Tuning a nanobody against Aqualysin-1

The surface of Aqualysin-1 covered by this nanobody is rich in aromatic rings. Tyrosines, tryptophans and a phenylalanine sit along its strands, bordered by loops that offer polar side chains and backbone groups for hydrogen bonding. The structures here are computed, as is every verdict on whether binding rises, falls or holds, and nothing is measured.

The bacterial target, possibly one domain of the full protein: MDEEYNKKGYDFQPNGTYYYSSGGTQRAWLKGPAGTDFDLYLWRWNGSRWVTVASSTGPTSEESISYSGTAGYYVWRIYAYSGSGTYEFWLQRP

The starting nanobody: QVQLVETGGGLVQPGGSLRLSCTASGFTYSPLTMTWYRQAPGKQRELVAVILILDGITNYTDSVRGRFTISRDNTKNMVYLQMNSLKPEDTAVYYCNVNNDESWGQGTQVTVSS

Predicted structure:
């Protein structure tokens, strides 16, 4: 699992870019600094644009998603709704 | 803040060509996709062309396929739209966009008229 550093705004994982999946379950965990609200989204490419296919947007910065999807291009988006700081991110691809 | 600057528009006769350019700045991450949209007066903004930066995969709306080409210059961090065989129905303000972001530039006017 890869860990990444993030500042205020939004960030993409893994390594700042998207990846191809042949299909199956993708799981991710996000842990941001105490007192912040970082939200987690999974985007899938539909041929024309990125579409949110799953999200975890609670009031804290501890978020997780388990998503079973079809083959395609995917990217994880971390959005700092409030606060800033270093977050931890773990990704398990199919 | 993401800033988008579109240039290269103008007045051209039917059958002519134009090359649009887009400079995107102010982002703290690498672009995933770059997209050209257009909007004619009284119409909804519509997708024209898109490119996936990592793989170079492109897609186009049907009305421009074969006439327009989206490309990126990796050395200049610029995105282009080469528009050939222009038709009056291509008249619109053209906008570029990064990663489905809500930020928009002012666009560049393309007018195809005899």
């Amino acid at each position: 699992m890869d860990e990444e550093y993030n500042k205020k705004g939004y960030d993409f994982q893994p390594n700042g870019t998207y990846y191809y999946s042949s299909g199956g379950t993708q799981r991710a965990w996000l842990k941001g600094p105490a007192g912040t609200d970082f939200d987690l989204y999974l985007w899938r490419w539909n041929g024309s644009r990125w579409v949110t296919v799953a999200s975890s947007t609670g009031p804290t910065s501890e978020e997780s998603i388990s998503y079973s999807g079809t083959a395609g291009y995917y990217v994880w988006r971390i959005y700092a709704y409030s606060g800033s700081g270093t977050y931890e991110f773990w990704l398990q691809r199919p | 803040q993401v800033q988008l600057v579109e240039t290269g528009g103008g007045l051209v006769q039917p059958g002519g060509s134009l090359r649009l350019s887009c400079t995107a700045s102010g982002f703290t991450y690498s672009p995933l996709t770059m997209t050209w949209y257009r909007q004619a007066p009284g119409k909804q903004r519509e997708l024209v062309a898109v490119i996936l930066i990592l793989d170079g995969i492109t897609n186009y709306t049907d009305s421009v396929r074969g006439r327009f080409t989206i490309s990126r210059d990796n050395t200049k961090n610029m995105v282009y739209l080469q528009m050939n065989s222009l038709k009056p129905e291509d008249t619109a303000v053209y906008y570029c966009n990064v990663n489905n972001d809500e930020s928009w530039g002012q666009g560049t006017q393309v007018t195809v008229s005899s």

Numbering runs sequentially along each chain, with no antibody scheme. Each mutant is built on the best design so far, the incumbent, and compared with it. Replacements are always in the binder.

1. V50I/D101W alters CDR2's Val50, which rests on the target's Trp45, and CDR3's Asp101, which hydrogen-bonds to the target's Tyr10. The variant shows greatly reduced predicted binding. It has no reliable placement on the target; crowding at Trp45 or the loss of the aspartate's bond could be responsible.

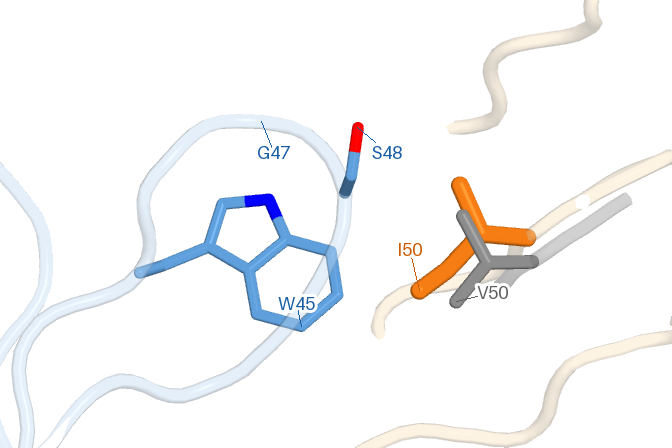
V50I beside target Trp45, Gly47 and Ser48, with the old side chain gray, the new one orange and target residues blue. Each close-up shows one of several predicted models, with close polar atoms joined by dashes; the discussion ignores those that don't recur across predictions.

2. In Y29F/T33S/D55P, CDR1's Tyr29 starts out bonded to target Tyr10 and touching Phe12, Thr33 lies against target Trp45 and Trp50, and CDR2's Asp55 bonds through its backbone to target Tyr18. Relative to the incumbent, predicted binding deteriorates. The pose is uncertain, but each replacement removes something potentially useful: a hydroxyl, a methyl and, with proline, the backbone NH.

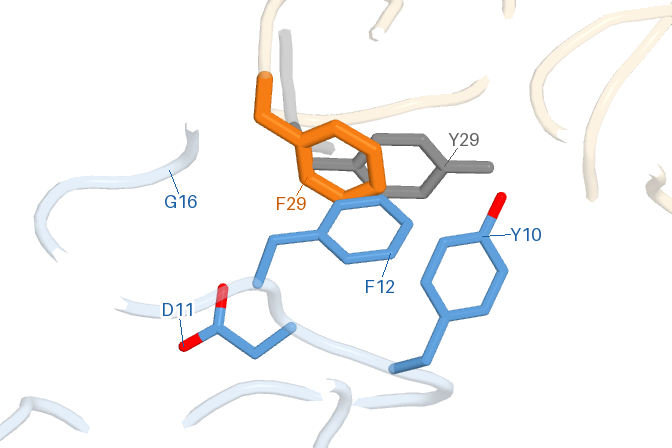
Y29F with target Tyr10, Asp11, Phe12 and Gly16.

3. L32Q/D55Y changes Asp55 again, along with CDR1's Leu32, which nestles among target Phe12, Thr17, Tyr18, Trp50 and Val75. Modelled engagement of the target wanes sharply. No dependable complex emerges, perhaps because a polar amide is costly to bury in that greasy hollow, though the bulky tyrosine may contribute.

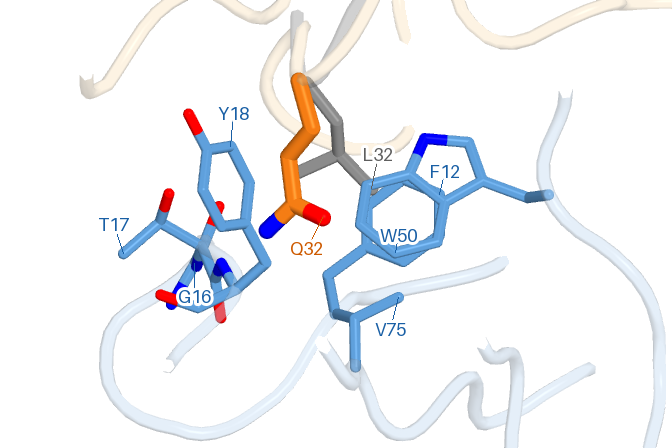
L32Q laid onto the earlier design's pose, among target Phe12, Thr17, Tyr18, Trp50 and Val75.

4. L54N/D55A/N100Q replaces Leu54 and Asp55, both bonded through their backbones to target Tyr18, which the leucine also leans on, and CDR3's Asn100, bonded to the backbone of target Trp50. The mutant shows a gain in predicted affinity and becomes the incumbent. Gln100 keeps its bond and adds contact with target Arg49 and Trp50, plausibly through its longer reach. Asn54 only grazes target Thr17 and Tyr18, but the binder's Ile53 picks up a backbone bond to Tyr18, while Ala55 retains its own and touches target Tyr73. The binder's Val50 and Leu52 also gain contacts, so CDR2 may be settling differently.

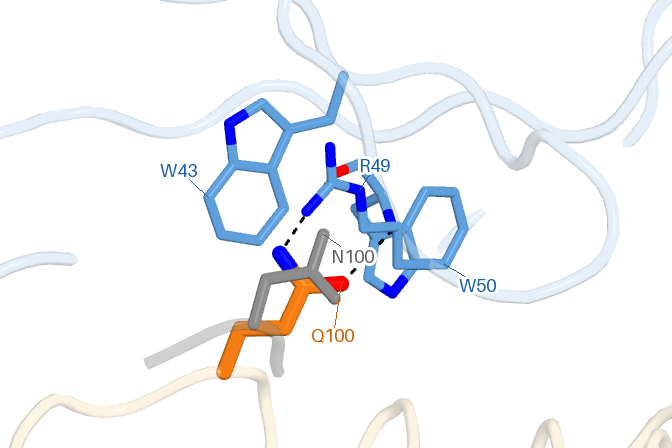
N100Q with target Trp43, Arg49 and Trp50.

5. F27Y/Y29V/N59P changes CDR1's Phe27 and Tyr29, neither in steady contact in this incumbent, and CDR2's Asn59, which bonds to target Ser48 and the Gly47 backbone. The prediction is a better binder, and all three replacements carry forward. Val29 sits against target Tyr10, Asp11 and Phe12, Tyr27 makes no steady contact, and Pro59 merely brushes its surroundings. The compact valine's fit may outweigh the lost hydrogen bonds, though its share cannot be separated.

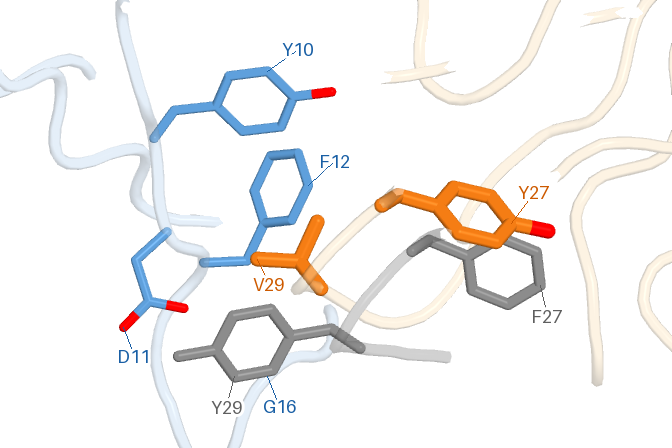
Y29V and F27Y with target Tyr10, Asp11, Phe12 and Gly16.

6. N54F/A55D revisits Asn54, in faint contact with target Tyr18, and Ala55, bonded to it through the backbone. Introduced into the binder, the pair gives a severely compromised predicted affinity. Yet Phe54 lies against Tyr18 with a backbone bond, and Asp55 bonds to both Tyr18 and target Tyr73. These richer contacts do not explain the loss.

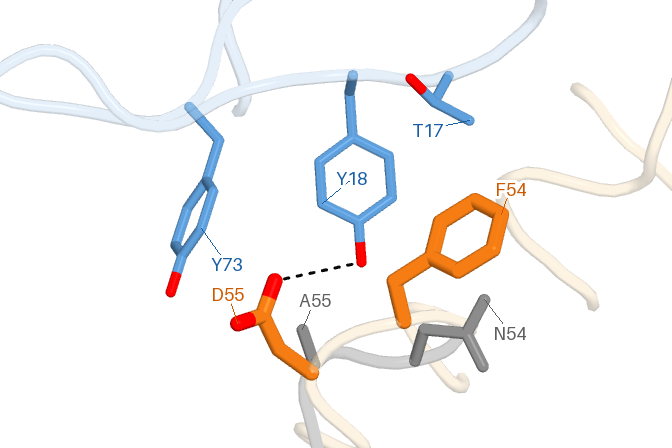
A55D and N54F with target Thr17, Tyr18 and Tyr73.

7. S30R/L52V/P59L replaces Ser30, which skims target Phe12 and Gly16, the lightly engaged Pro59, and Leu52, which lies among target Tyr18, Trp45, Trp50 and Tyr73. This variant shows much weaker computed binding. Its placement is unresolved. Valine may be too short to span the aromatic cluster, but either larger replacement could also interfere.

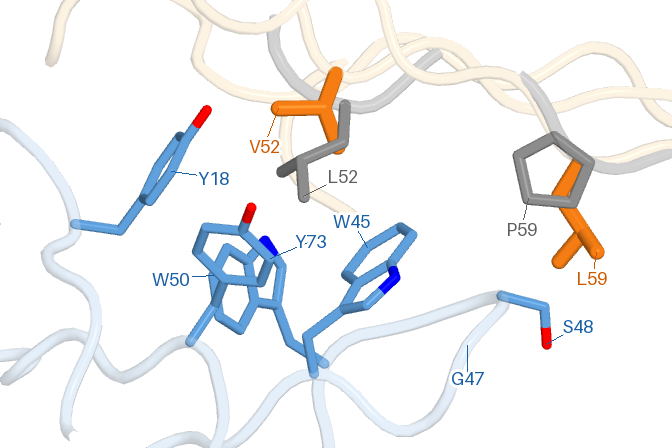
P59L and L52V laid onto the earlier design's pose, near target Tyr18, Trp45, Ser48, Trp50 and Tyr73.

8. T28M/L32I alters CDR1's Thr28, which has no steady contact, and Leu32, now against target Phe12, Thr17, Tyr18 and Val75. Predicted binding persists essentially unchanged, so the incumbent stays. Ile32 keeps those neighbors and reaches target Trp50, while Met28 makes a backbone bond to target Lys8. The hollow appears to accept another aliphatic side chain of leucine's size.

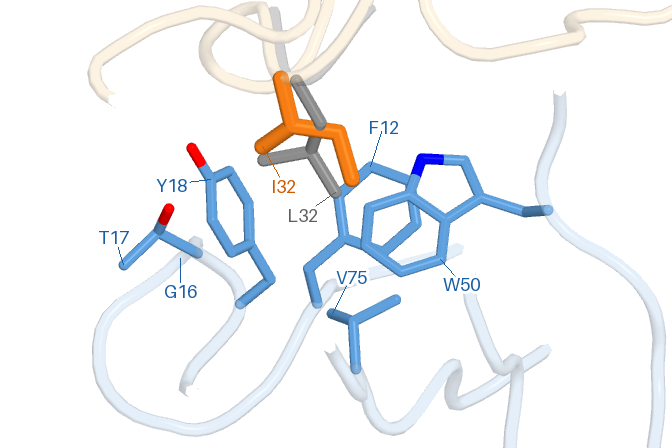
L32I among target Phe12, Thr17, Tyr18, Trp50 and Val75.

9. N99W/D101V changes CDR3's Asn99, which touches target Phe12, and Asp101, which touches and bonds to target Tyr10. Expected engagement falls steeply. The model cannot place the mutant with confidence. Valine's side chain cannot hydrogen-bond, and tryptophan may be too large for the asparagine's space.

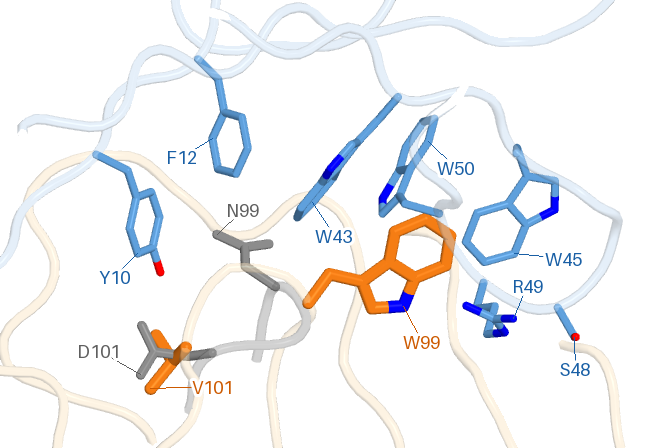
N99W and D101V laid onto the earlier design's pose, near target Tyr10, Phe12 and Trp50.

10. L32V/N54Q shortens Leu32 in its hollow and lengthens Asn54, still only glancing off target Tyr18. Compared with the incumbent, the mutant shows a large loss of predicted affinity. Gln54 gains bonds to target Thr17 and Tyr18, but Val32 no longer reaches target Val75. Since isoleucine keeps that contact and is tolerated, an underfilled hollow is a reasonable suspect.

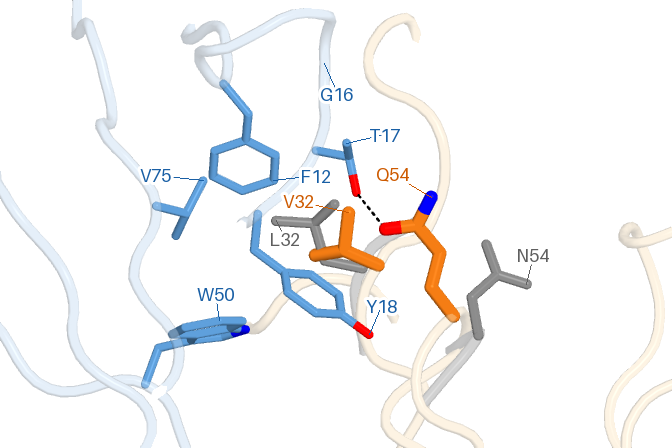
L32V and N54Q with target Phe12, Thr17, Tyr18 and Val75.

11. V29L/L52F/D101G replaces Val29, against target Tyr10, Asp11 and Phe12, along with Leu52 in the aromatic cluster and Asp101, bonded to Tyr10. The result is a far worse binder in the model. Leu29 retains only Tyr10, Phe52 loses target Trp50, and Gly101 has no steady contact. New contacts elsewhere, including the binder's framework Tyr37 and Leu47 with target Ser48, suggest a shifted fit that fails to compensate.

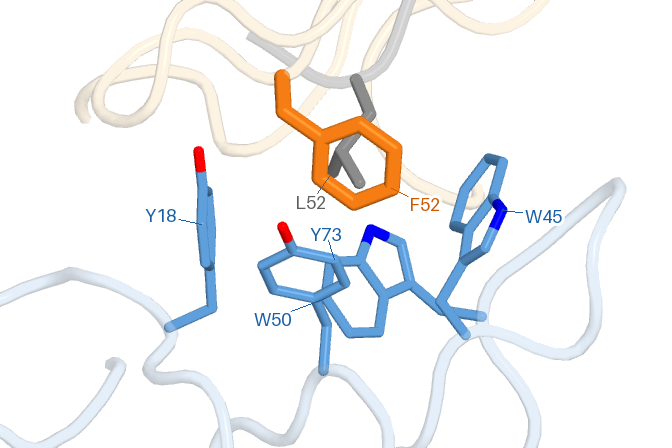
L52F with target Tyr18, Trp45, Trp50 and Tyr73.

12. S30T/P31I changes CDR1's Ser30, lightly touching target Phe12 and Gly16, and Pro31, which has no steady contact. Together they give an improved predicted affinity, and this mutant takes over as incumbent. Thr30 bonds to the Gly16 backbone, and the binder's Pro59 settles against target Ser48. Ile31 makes no steady contact, though removing proline may let the loop position the threonine better.

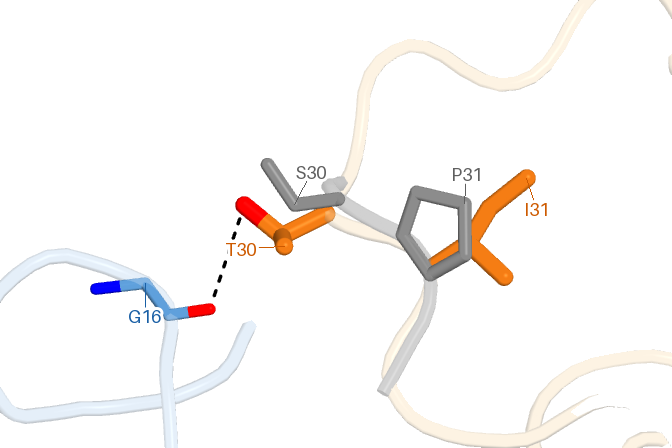
S30T and P31I with target Gly16.

13. T28A/N54D/P59Y alters Thr28, without a steady partner, Asn54, at the edge of target Tyr18, and Pro59, against target Ser48. The variant shows reduced predicted binding. Ala28 grazes target Asn6, while Asp54 and Tyr59 keep their predecessors' contacts. The binder's Leu32 and Leu52 gain contacts, but its Asn99 loses the bond and contact it has with target Tyr10 in the incumbent, which may account for the decline.

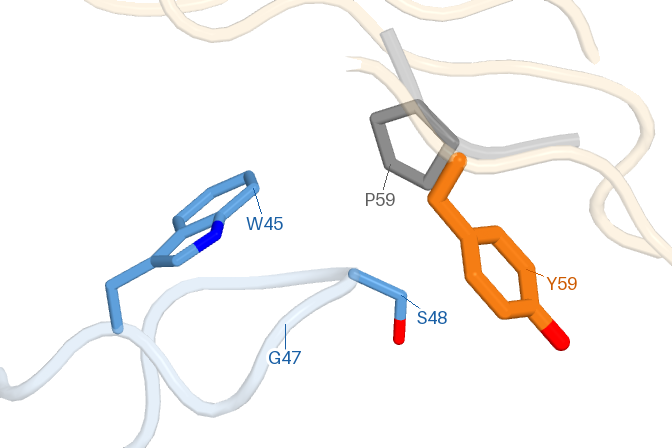
P59Y with target Trp45, Gly47 and Ser48.

14. L32H/L52T replaces Leu32, presently against target Phe12, Thr17 and Val75, and Leu52, against target Tyr18, Trp45 and Trp50. Computed binding deteriorates markedly. No trustworthy pose results, probably because both hydrophobic sites receive more polar side chains.

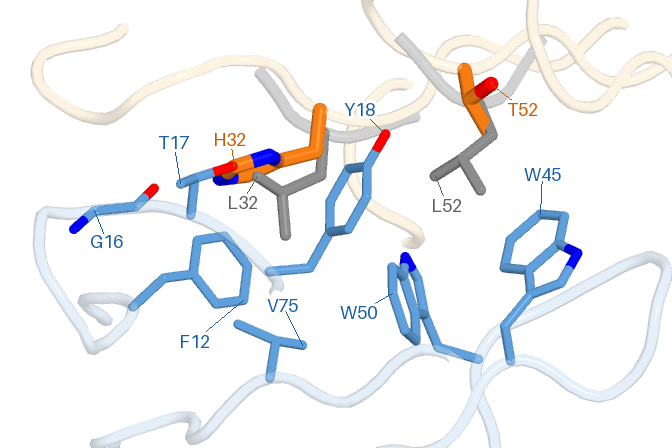
L32H and L52T laid onto the earlier design's pose, near target Phe12, Tyr18, Trp45, Trp50 and Val75.

15. L52D/D101S changes Leu52 among its rings and Asp101 at target Tyr10. Predicted engagement drops heavily. The binder finds no settled position. A carboxylate is likely costly to bury among aromatics, and serine may be too short to replace the aspartate's bond.

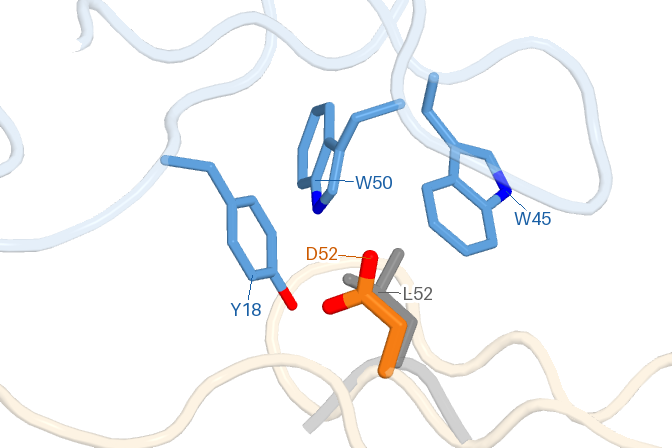
L52D laid onto the earlier design's pose, with target Tyr18, Trp45 and Trp50.

16. L52I/N99T swaps Leu52 for its isomer and replaces Asn99, which bonds to target Tyr10 and touches Phe12. The mutant shows a major loss of expected affinity. Its pose is unreliable. Position 52 may need leucine's particular shape as well as its hydrophobicity, although losing the asparagine's amide could equally be the cause.

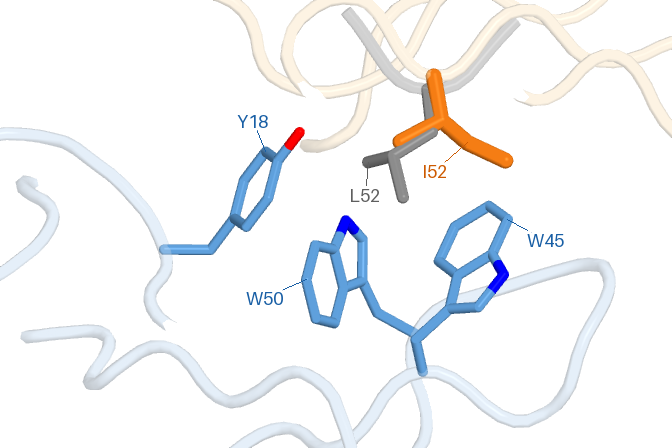
L52I laid onto the earlier design's pose, with target Tyr18, Trp45 and Trp50.

17. T33R/L52T/N54P changes Thr33 and Leu52, which share target Trp45 and Trp50, and the marginally engaged Asn54. The prediction is a much poorer binder. With no credible complex the reasons are tentative: arginine may crowd the tryptophans, threonine may underfill the cluster, and proline may distort CDR2.

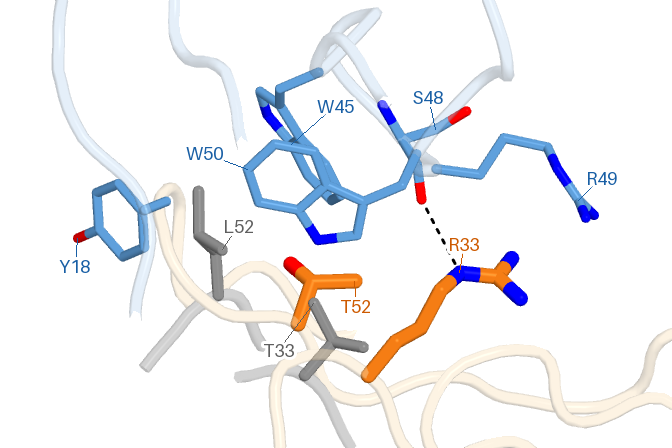
L52T and T33R with target Tyr18, Trp45, Arg49 and Trp50.

18. Q100L/D101Y replaces Gln100, which touches target Trp50 and bonds to its backbone, and Asp101, bonded to target Tyr10. Introduced into the binder, they leave predicted affinity badly compromised. The model offers no firm placement, plausibly because CDR3 gives up both an amide and a carboxylate that hold it to the target.

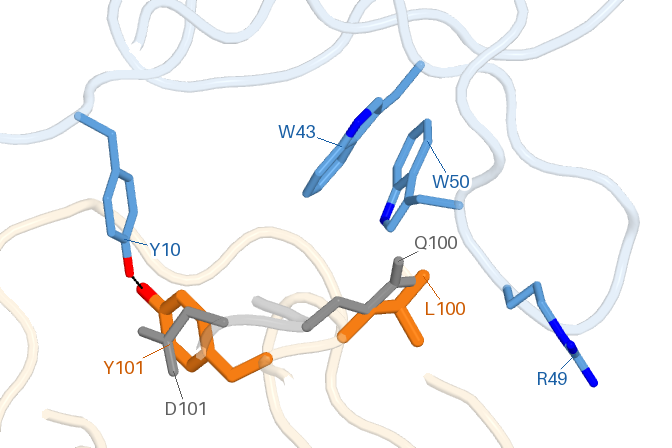
Q100L and D101Y laid onto the earlier design's pose, with target Tyr10, Trp43, Arg49 and Trp50.

The best design overall is mutant 12, which accumulates F27Y/Y29V/S30T/P31I/L54N/D55A/N59P/N100Q. It is predicted to bind far better than the starting nanobody, with a confidently modelled interface.

Its sequence: QVQLVETGGGLVQPGGSLRLSCTASGYTVTILTMTWYRQAPGKQRELVAVILINAGITPYTDSVRGRFTISRDNTKNMVYLQMNSLKPEDTAVYYCNVNQDESWGQGTQVTVSS

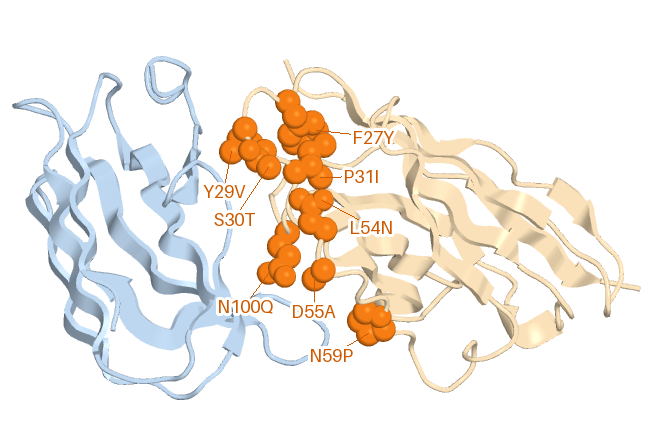
The whole final complex, with the target pale blue, the binder pale orange and side chains that differ from the start as orange spheres.

Because replacements always come in groups, the preference at any one position is an inference. The predictions favor a well-fitted aliphatic center: leucine or isoleucine at binder position 32, against target Phe12 and Val75, and leucine at 52, among target Tyr18, Trp45 and Trp50. The binder's Thr33 and Val50 add compact contacts with Trp45, and its Ile57 covers target Tyr73.

Around that center, they favor polar side chains in CDR3, with the binder's Asn99 and Asp101 bonding to target Tyr10 and its Gln100 to the backbone of target Trp50. CDR1 does best with Val29 against target Tyr10 and Phe12 and Thr30 bonding to the Gly16 backbone. In CDR2, the favored combination holds target Tyr18 through the backbones of Ile53 and Ala55, with Asn54 between them and Pro59 against target Ser48.

The predictions argue against shortening the binder's Leu32 or making it polar, and against replacing its Leu52 or Asp101, since every mutant that does so fares far worse. They also discourage chasing extra contacts at binder positions 54 and 55, where more hydrogen bonds can accompany weaker predicted binding.